Researcher: An aspartate sits in a loop of this target, a negative charge in a site it shares with hydrophobic side chains and lysines. The protein is an antitoxin Xre/MbcA/ParS-like toxin-binding domain-containing protein from Oscillospiraceae, and the binder is a 78-residue minibinder.

Target sequence: MKKSEFKAKVYELFDTDIEGMTHEEKVQYIEKLVFDYQRDRDDLREKPNSGKPWKDAELMLILNDASTVANCVKFAKIFGRGYGSIEQIYRWASTPQKSIKGRRETDAFIEQIKRIAKELGRRA

Starting binder: LSRRNFASLREEVDFRVDDAARAGERGGDPARQRALVPVVQVVYRYASNETVIELAEALEAGDLDRLSRYLREVARSQ

Co-folded model of the target and the binder:
């Protein structure tokens, strides 16, 4: 399919009324779908830094922001990582230490996340 | 949710970079660095991925003068 044909089909869909939505609500919904699609197709994207250690500065930027789908998509692209890796950073940061059991209790990556979150004033 | 309304990205970045410098006068480099992280966040919403990586590298190196200069430069280029 040519780019111009794809655009025409997309605009045709965008022009369709969605039951119970105003124009502005539809536009916001379309924006959400674009991020959801990127999350749901994250396996199609190259991840050149997958498996590498995280830098403190990277964690500072991630943890100073909200754990939204949009932010996870953006940081995954910026740092060359998987979407799920960003989501997991937020999850460890918000998981109480007493809830972390077994081998994960002394995990160096989790300890790094907790240290950075504490430095930013987040509850760990 | 900001307590201040800024007319432009340039004004916001200039104010916040100056505010971070004042925090550094009281609490040293750690306080200044902590105050600069939200400023990087403000800028990265408008910057290219390469620019965000360069800002993160300056932050990791702890070169807070370079980071502050670069933040102002990025804001002025928008």

How do the two meet?

Modeller: All structures and outcomes here are computed, and none has been measured experimentally. That aspartate is the target's D65, which accepts a hydrogen bond from binder Y44 and forms a salt bridge with binder R45. Also on binder helix 2, V37, V40 and Q41 cover the target's M60, L61 and N64. Helix 3 places N49 and V52 against target I78, and L59 and E60 against target A57.

Researcher: Call the best design at any point the parent. What does P30->R do in helix 2?

Modeller: It ranks better and becomes the parent. Proline has no lasting contact with the target, whereas arginine forms a salt bridge with target E119, though it also approaches the like-charged R115. The gain could come from the new charge pair or from removing a residue that suits helices poorly.

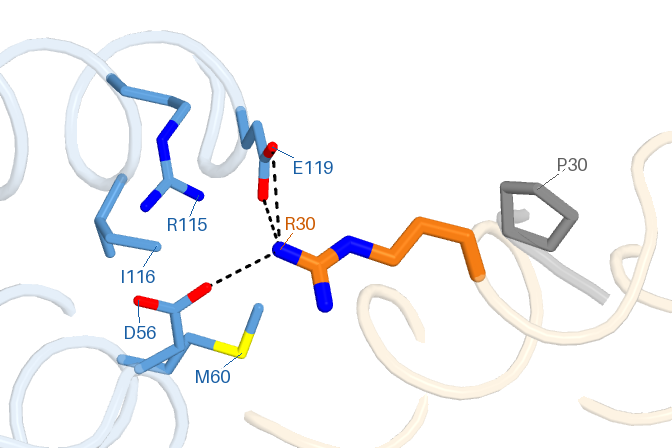
P30->R, with the old side chain in gray, the new one in orange, and target D56, M60, R115, I116 and E119 in blue. The close-ups each come from a single predicted structure, whose polar contacts are dashed; the discussion ignores those that don't recur across predictions.

Researcher: And Y44->Q, further along that helix?

Modeller: This mutant ranks far better and is carried forward. Tyrosine hydrogen-bonds to target D65 and lies against K74 and F75, while glutamine only grazes D65 and F75. Losing contacts does not explain the gain, though the bulky ring may be an awkward fit here.

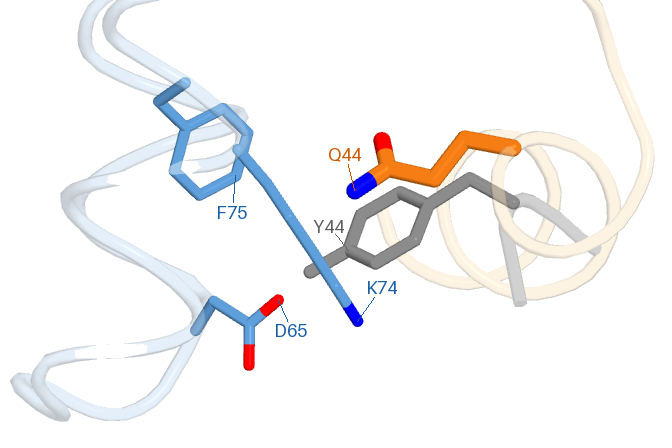
Y44->Q beside target D65, K74 and F75.

Researcher: How does I53->A fare in helix 3?

Modeller: It ranks better, so the alanine stays. Isoleucine presses against target I78, which alanine hardly reaches. Meanwhile, binder A56 gains contact with target F79, and binder E57 pairs with target K55. The smaller side chain plausibly lets the helix settle more closely.

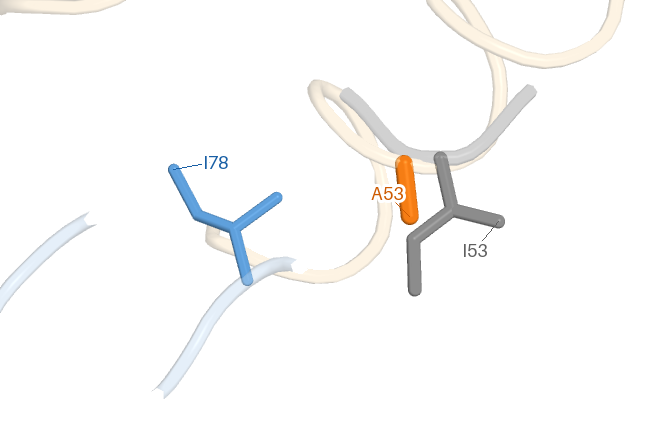
I53->A beside target I78.

Researcher: What about P38->N/E60->W, in helices 2 and 3?

Modeller: The pair ranks far worse and is dropped. Either residue at 38 just brushes target N64. Tryptophan at 60 rests on target D56 and A57 but lacks glutamate's hydrogen bonds to their backbone, and binder R34 loses its salt bridge to target E119. Those losses may matter, but this mutant cannot separate the substitutions.

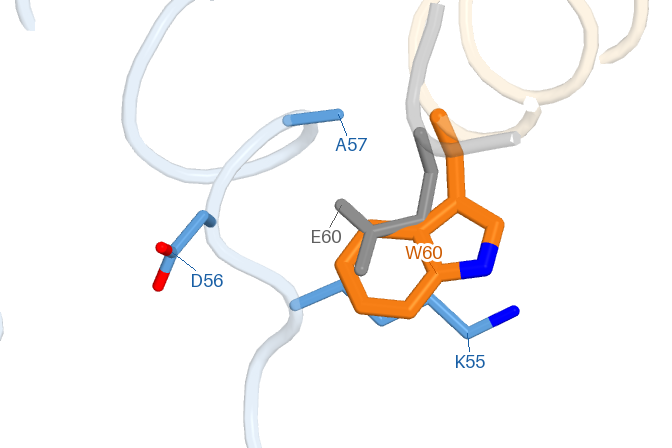
E60->W beside target K55, D56 and A57.

Researcher: What happens with N49->W/V52->I in helix 3?

Modeller: It ranks far worse, and the parent stands. Both original residues lie against target I78, but the mutant cannot be placed reliably on the target, so its contacts are unknown. Crowding from the added bulk is one possible cause.

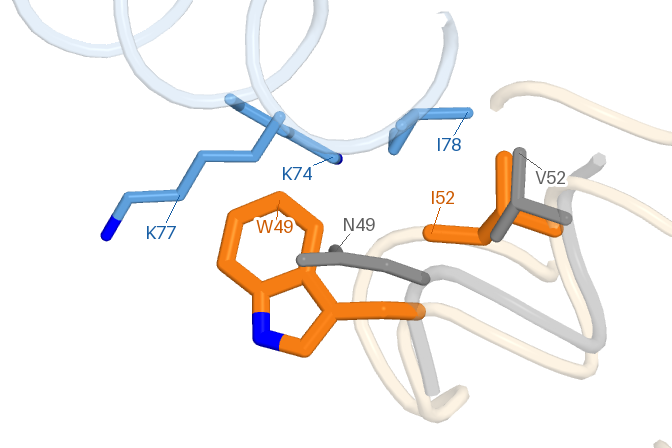
N49->W/V52->I with target K74, K77 and I78.

Researcher: And Q41->L/Q44->K in helix 2?

Modeller: Together they rank better, and both enter the parent. Leucine gives up glutamine's hydrogen bonds to target N64 and the L61 backbone, and nestles among L61, N64, D65 and F75. At 44, glutamine touches only target F75. Lysine lies along F75 and I78, forms a salt bridge with D65 and hydrogen-bonds to N71. Its hydrocarbon stem and charged tip seem suited to this mixed surface, although the credit belongs to the pair.

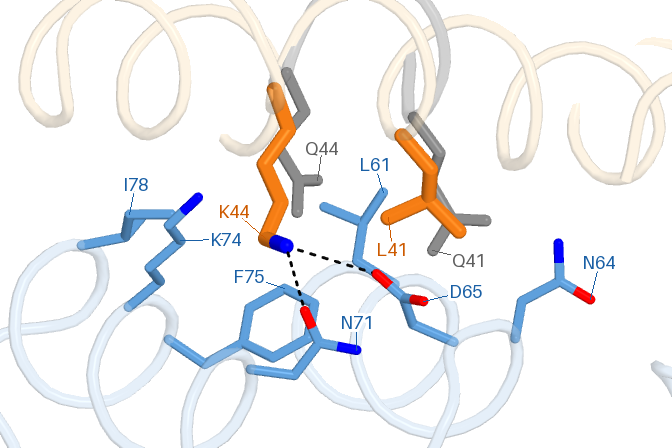
Q41->L/Q44->K among target L61, N64, D65, N71, K74, F75 and I78.

Researcher: Does R30->K change anything?

Modeller: It ranks about the same, so arginine remains. Lysine loses the salt bridge to target E119 and finds no stable partner, while binder E60 gains a hydrogen bond to the target's D56 backbone. The bridge looks dispensable, which suggests that the earlier gain at 30 owes something to removing proline.

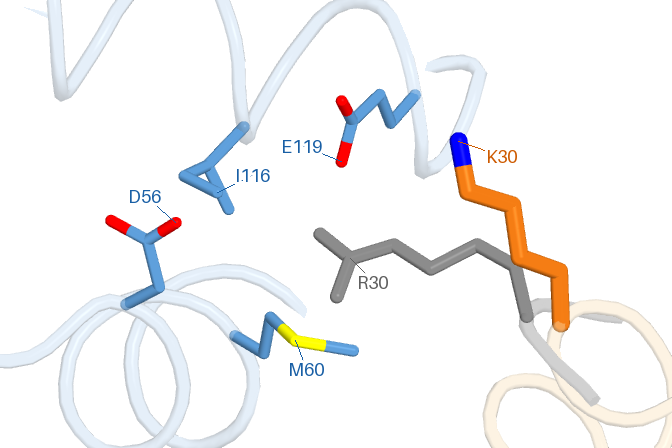
R30->K with target D56, M60, I116 and E119.

Researcher: Where does N49->E/A53->I rank?

Modeller: Far worse, and neither substitution is kept. Glutamate retains asparagine's contact with target I78 and adds a salt bridge to K77. Isoleucine again bears on I78, and binder A56 loses target F79. That undoes a contact gained with alanine, so bulk at 53 is the likelier cause, though it is not isolated here.

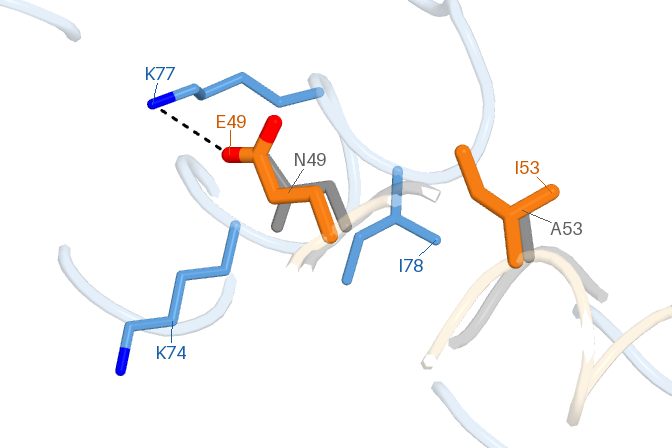
N49->E/A53->I beside target K74, K77 and I78.

Researcher: What does K44->T do on its own?

Modeller: The mutant ranks far worse, so lysine is retained. Threonine only skims target K74 and I78. The salt bridge to D65, the hydrogen bond to N71 and the contact with F75 all disappear, and binder L41 loses touch with D65. A short, branched, neutral residue apparently cannot replace lysine's reach and charge.

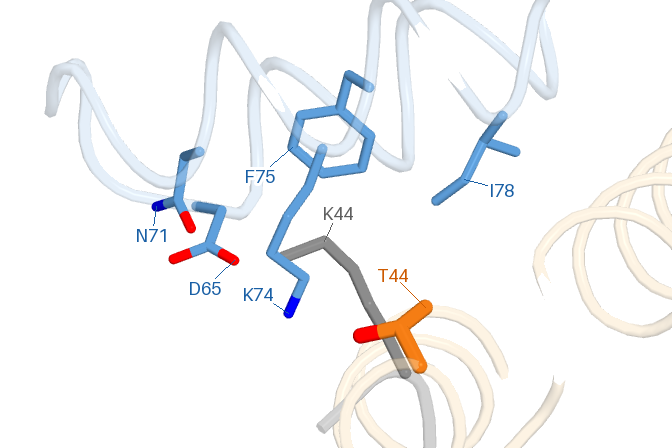
K44->T among target D65, N71, K74, F75 and I78.

Researcher: And D14->E, over in helix 1?

Modeller: The ranking is essentially unchanged, and the parent keeps aspartate. Neither residue holds a contact with the target, so a longer side chain of the same charge probably has little to act on.

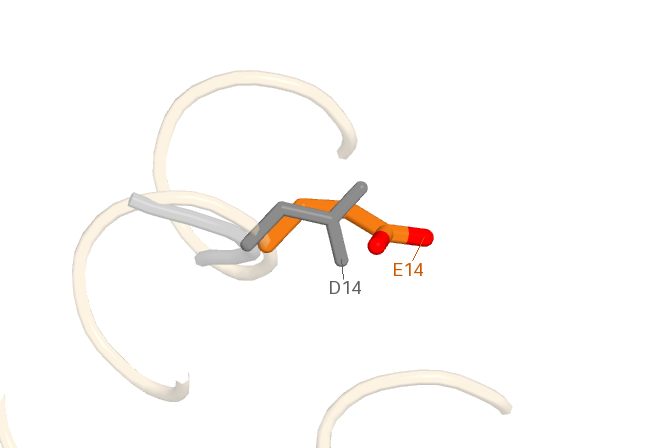
D14->E, with no target residue near enough to be drawn.

Researcher: How about R30->G/A53->I?

Modeller: This combination ranks far worse and is set aside. Glycine loses the salt bridge to target E119 and may loosen helix 2, while isoleucine restores close contact with target I78. Since lysine at 30 loses the same bridge without penalty, crowding at 53 or glycine's flexibility is a more plausible explanation.

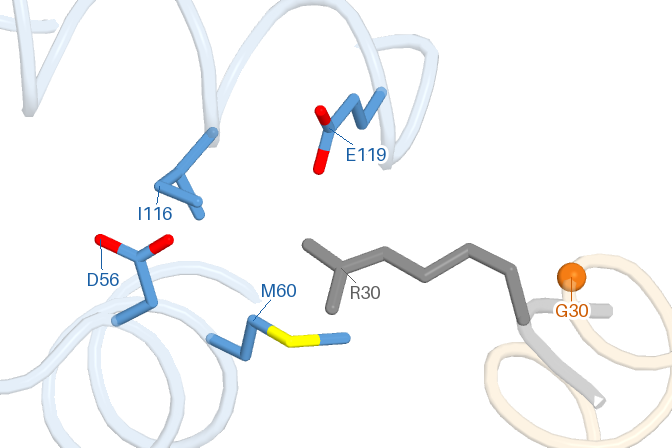
R30->G with target D56, M60, I116 and E119.

Researcher: What comes of E60->Y in helix 3?

Modeller: It ranks far worse, leaving glutamate in place. Tyrosine still lies against target K55 and A57, but the hydrogen bond to the A57 backbone is gone. A carboxylate suits exposed backbone NH groups near the start of a helix, which may be why both mutants with an aromatic residue here fare poorly.

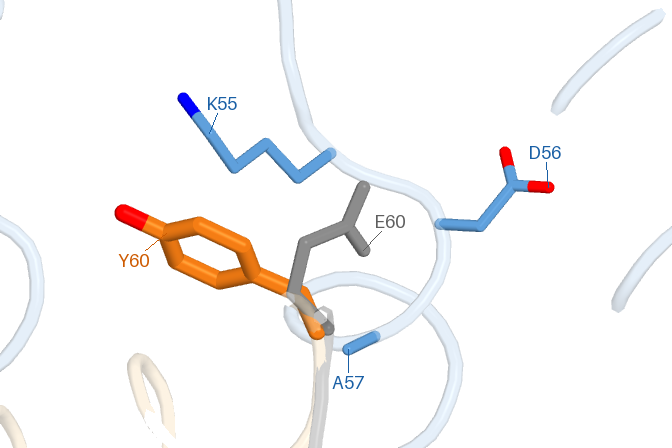
E60->Y beside target K55, D56 and A57.

Researcher: And Q33->V/R69->D, in helices 2 and 4?

Modeller: They rank roughly level with the parent and are not adopted. Glutamine leans on target M60, which valine scarcely meets, and neither residue at 69 engages the target. Both the lighter contact and the charge reversal appear tolerated.

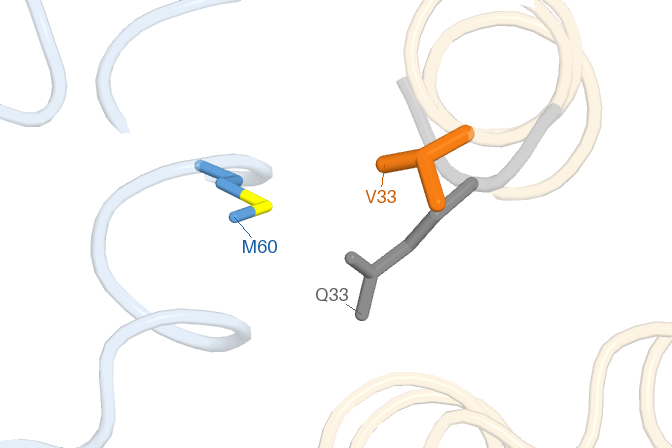
Q33->V beside target M60.

Researcher: How does V52->S/L59->F compare, with both in helix 3?

Modeller: It ranks far worse, so the parent holds. Serine, like valine, touches target I78, and phenylalanine adds M60 to leucine's contacts with target A57 and L61. However, binder N49 loses I78, while binder E60 loses its hydrogen bond to the A57 backbone and nears the like-charged target E58. The larger ring may shift the helix, or serine may suit the hydrophobic patch poorly.

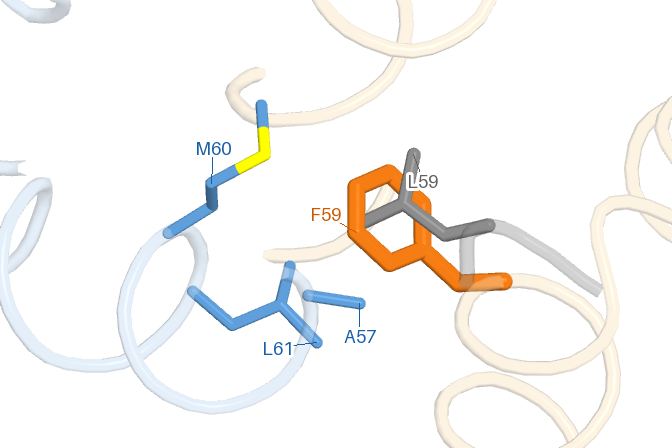
L59->F beside target A57, M60 and L61.

Researcher: What about N49->D alone?

Modeller: It ranks about the same, and asparagine stays. Aspartate keeps the contact with target I78, touches K77 and forms a salt bridge with K74. An exposed charge pair may only repay the cost of shedding water. This tolerance of an acid at 49 also points toward isoleucine as the problem in N49->E/A53->I.

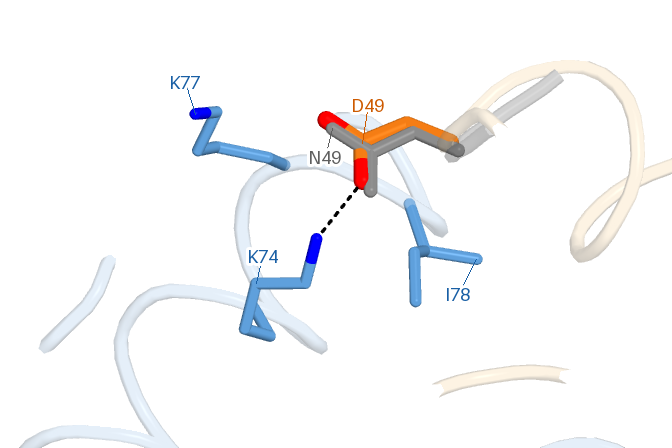
N49->D beside target K74, K77 and I78.

Researcher: And Y70->L/L71->A in helix 4?

Modeller: The ranking hardly moves, and the parent is kept. Neither position has a persistent target contact before or after. Elsewhere, binder R30 gains a salt bridge to target D56 and contact with M60, while binder L41 loses target F75, with no evident net effect.

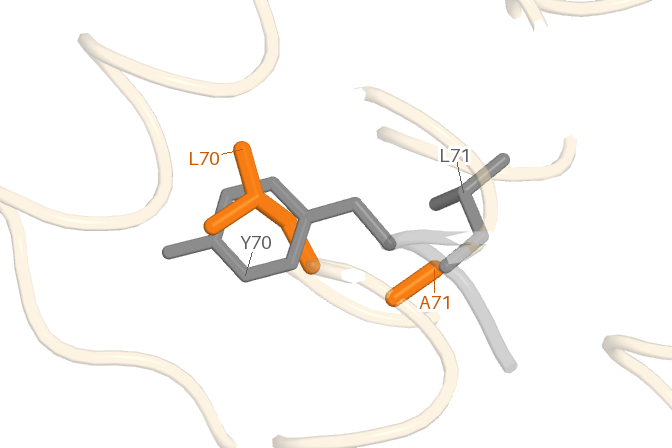
Y70->L/L71->A, with no target residue near enough to be drawn.

Researcher: Which design is best overall?

Modeller: The one carrying P30->R/Q41->L/Y44->K/I53->A. It ranks far better than the start, and its interface is predicted with confidence.

Its sequence: LSRRNFASLREEVDFRVDDAARAGERGGDRARQRALVPVVLVVKRYASNETVAELAEALEAGDLDRLSRYLREVARSQ

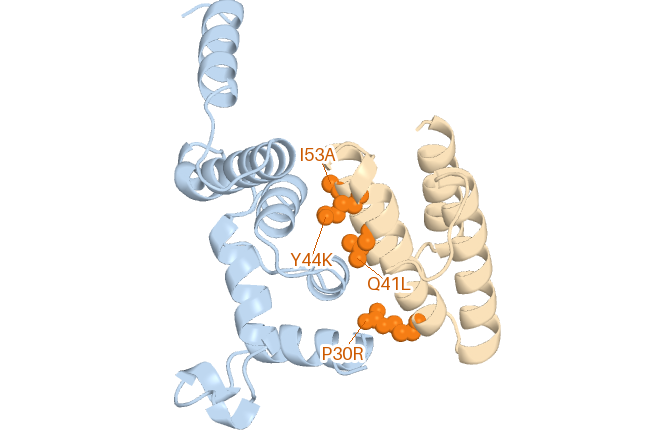
The whole final complex, with the target in pale blue, the binder in pale orange and the side chains that differ from the start as orange spheres.

Researcher: So what does this target want from a binder?

Modeller: The predictions favor two helices laying modest hydrophobic side chains across the site. Binder V37, V40, L41 and L59 surround target L61, binder V52 meets target I78, and binder A56 meets target F79. Position 53 is best kept small, as alanine.

Around that patch, they favor lysine at binder 44, reaching target D65 and N71, and glutamate at binder 60, bonding to the target's A57 backbone. Binder R30 and R34 pair with target E119, although lysine serves equally at 30, and position 49 accepts asparagine or aspartate.

They disfavor proline at 30, tyrosine or threonine at 44, isoleucine at 53 and aromatic residues at 60. Extra bulk at 49, 52 or 59, serine at 52 and glycine at 30 also look risky, though that evidence comes only from paired substitutions.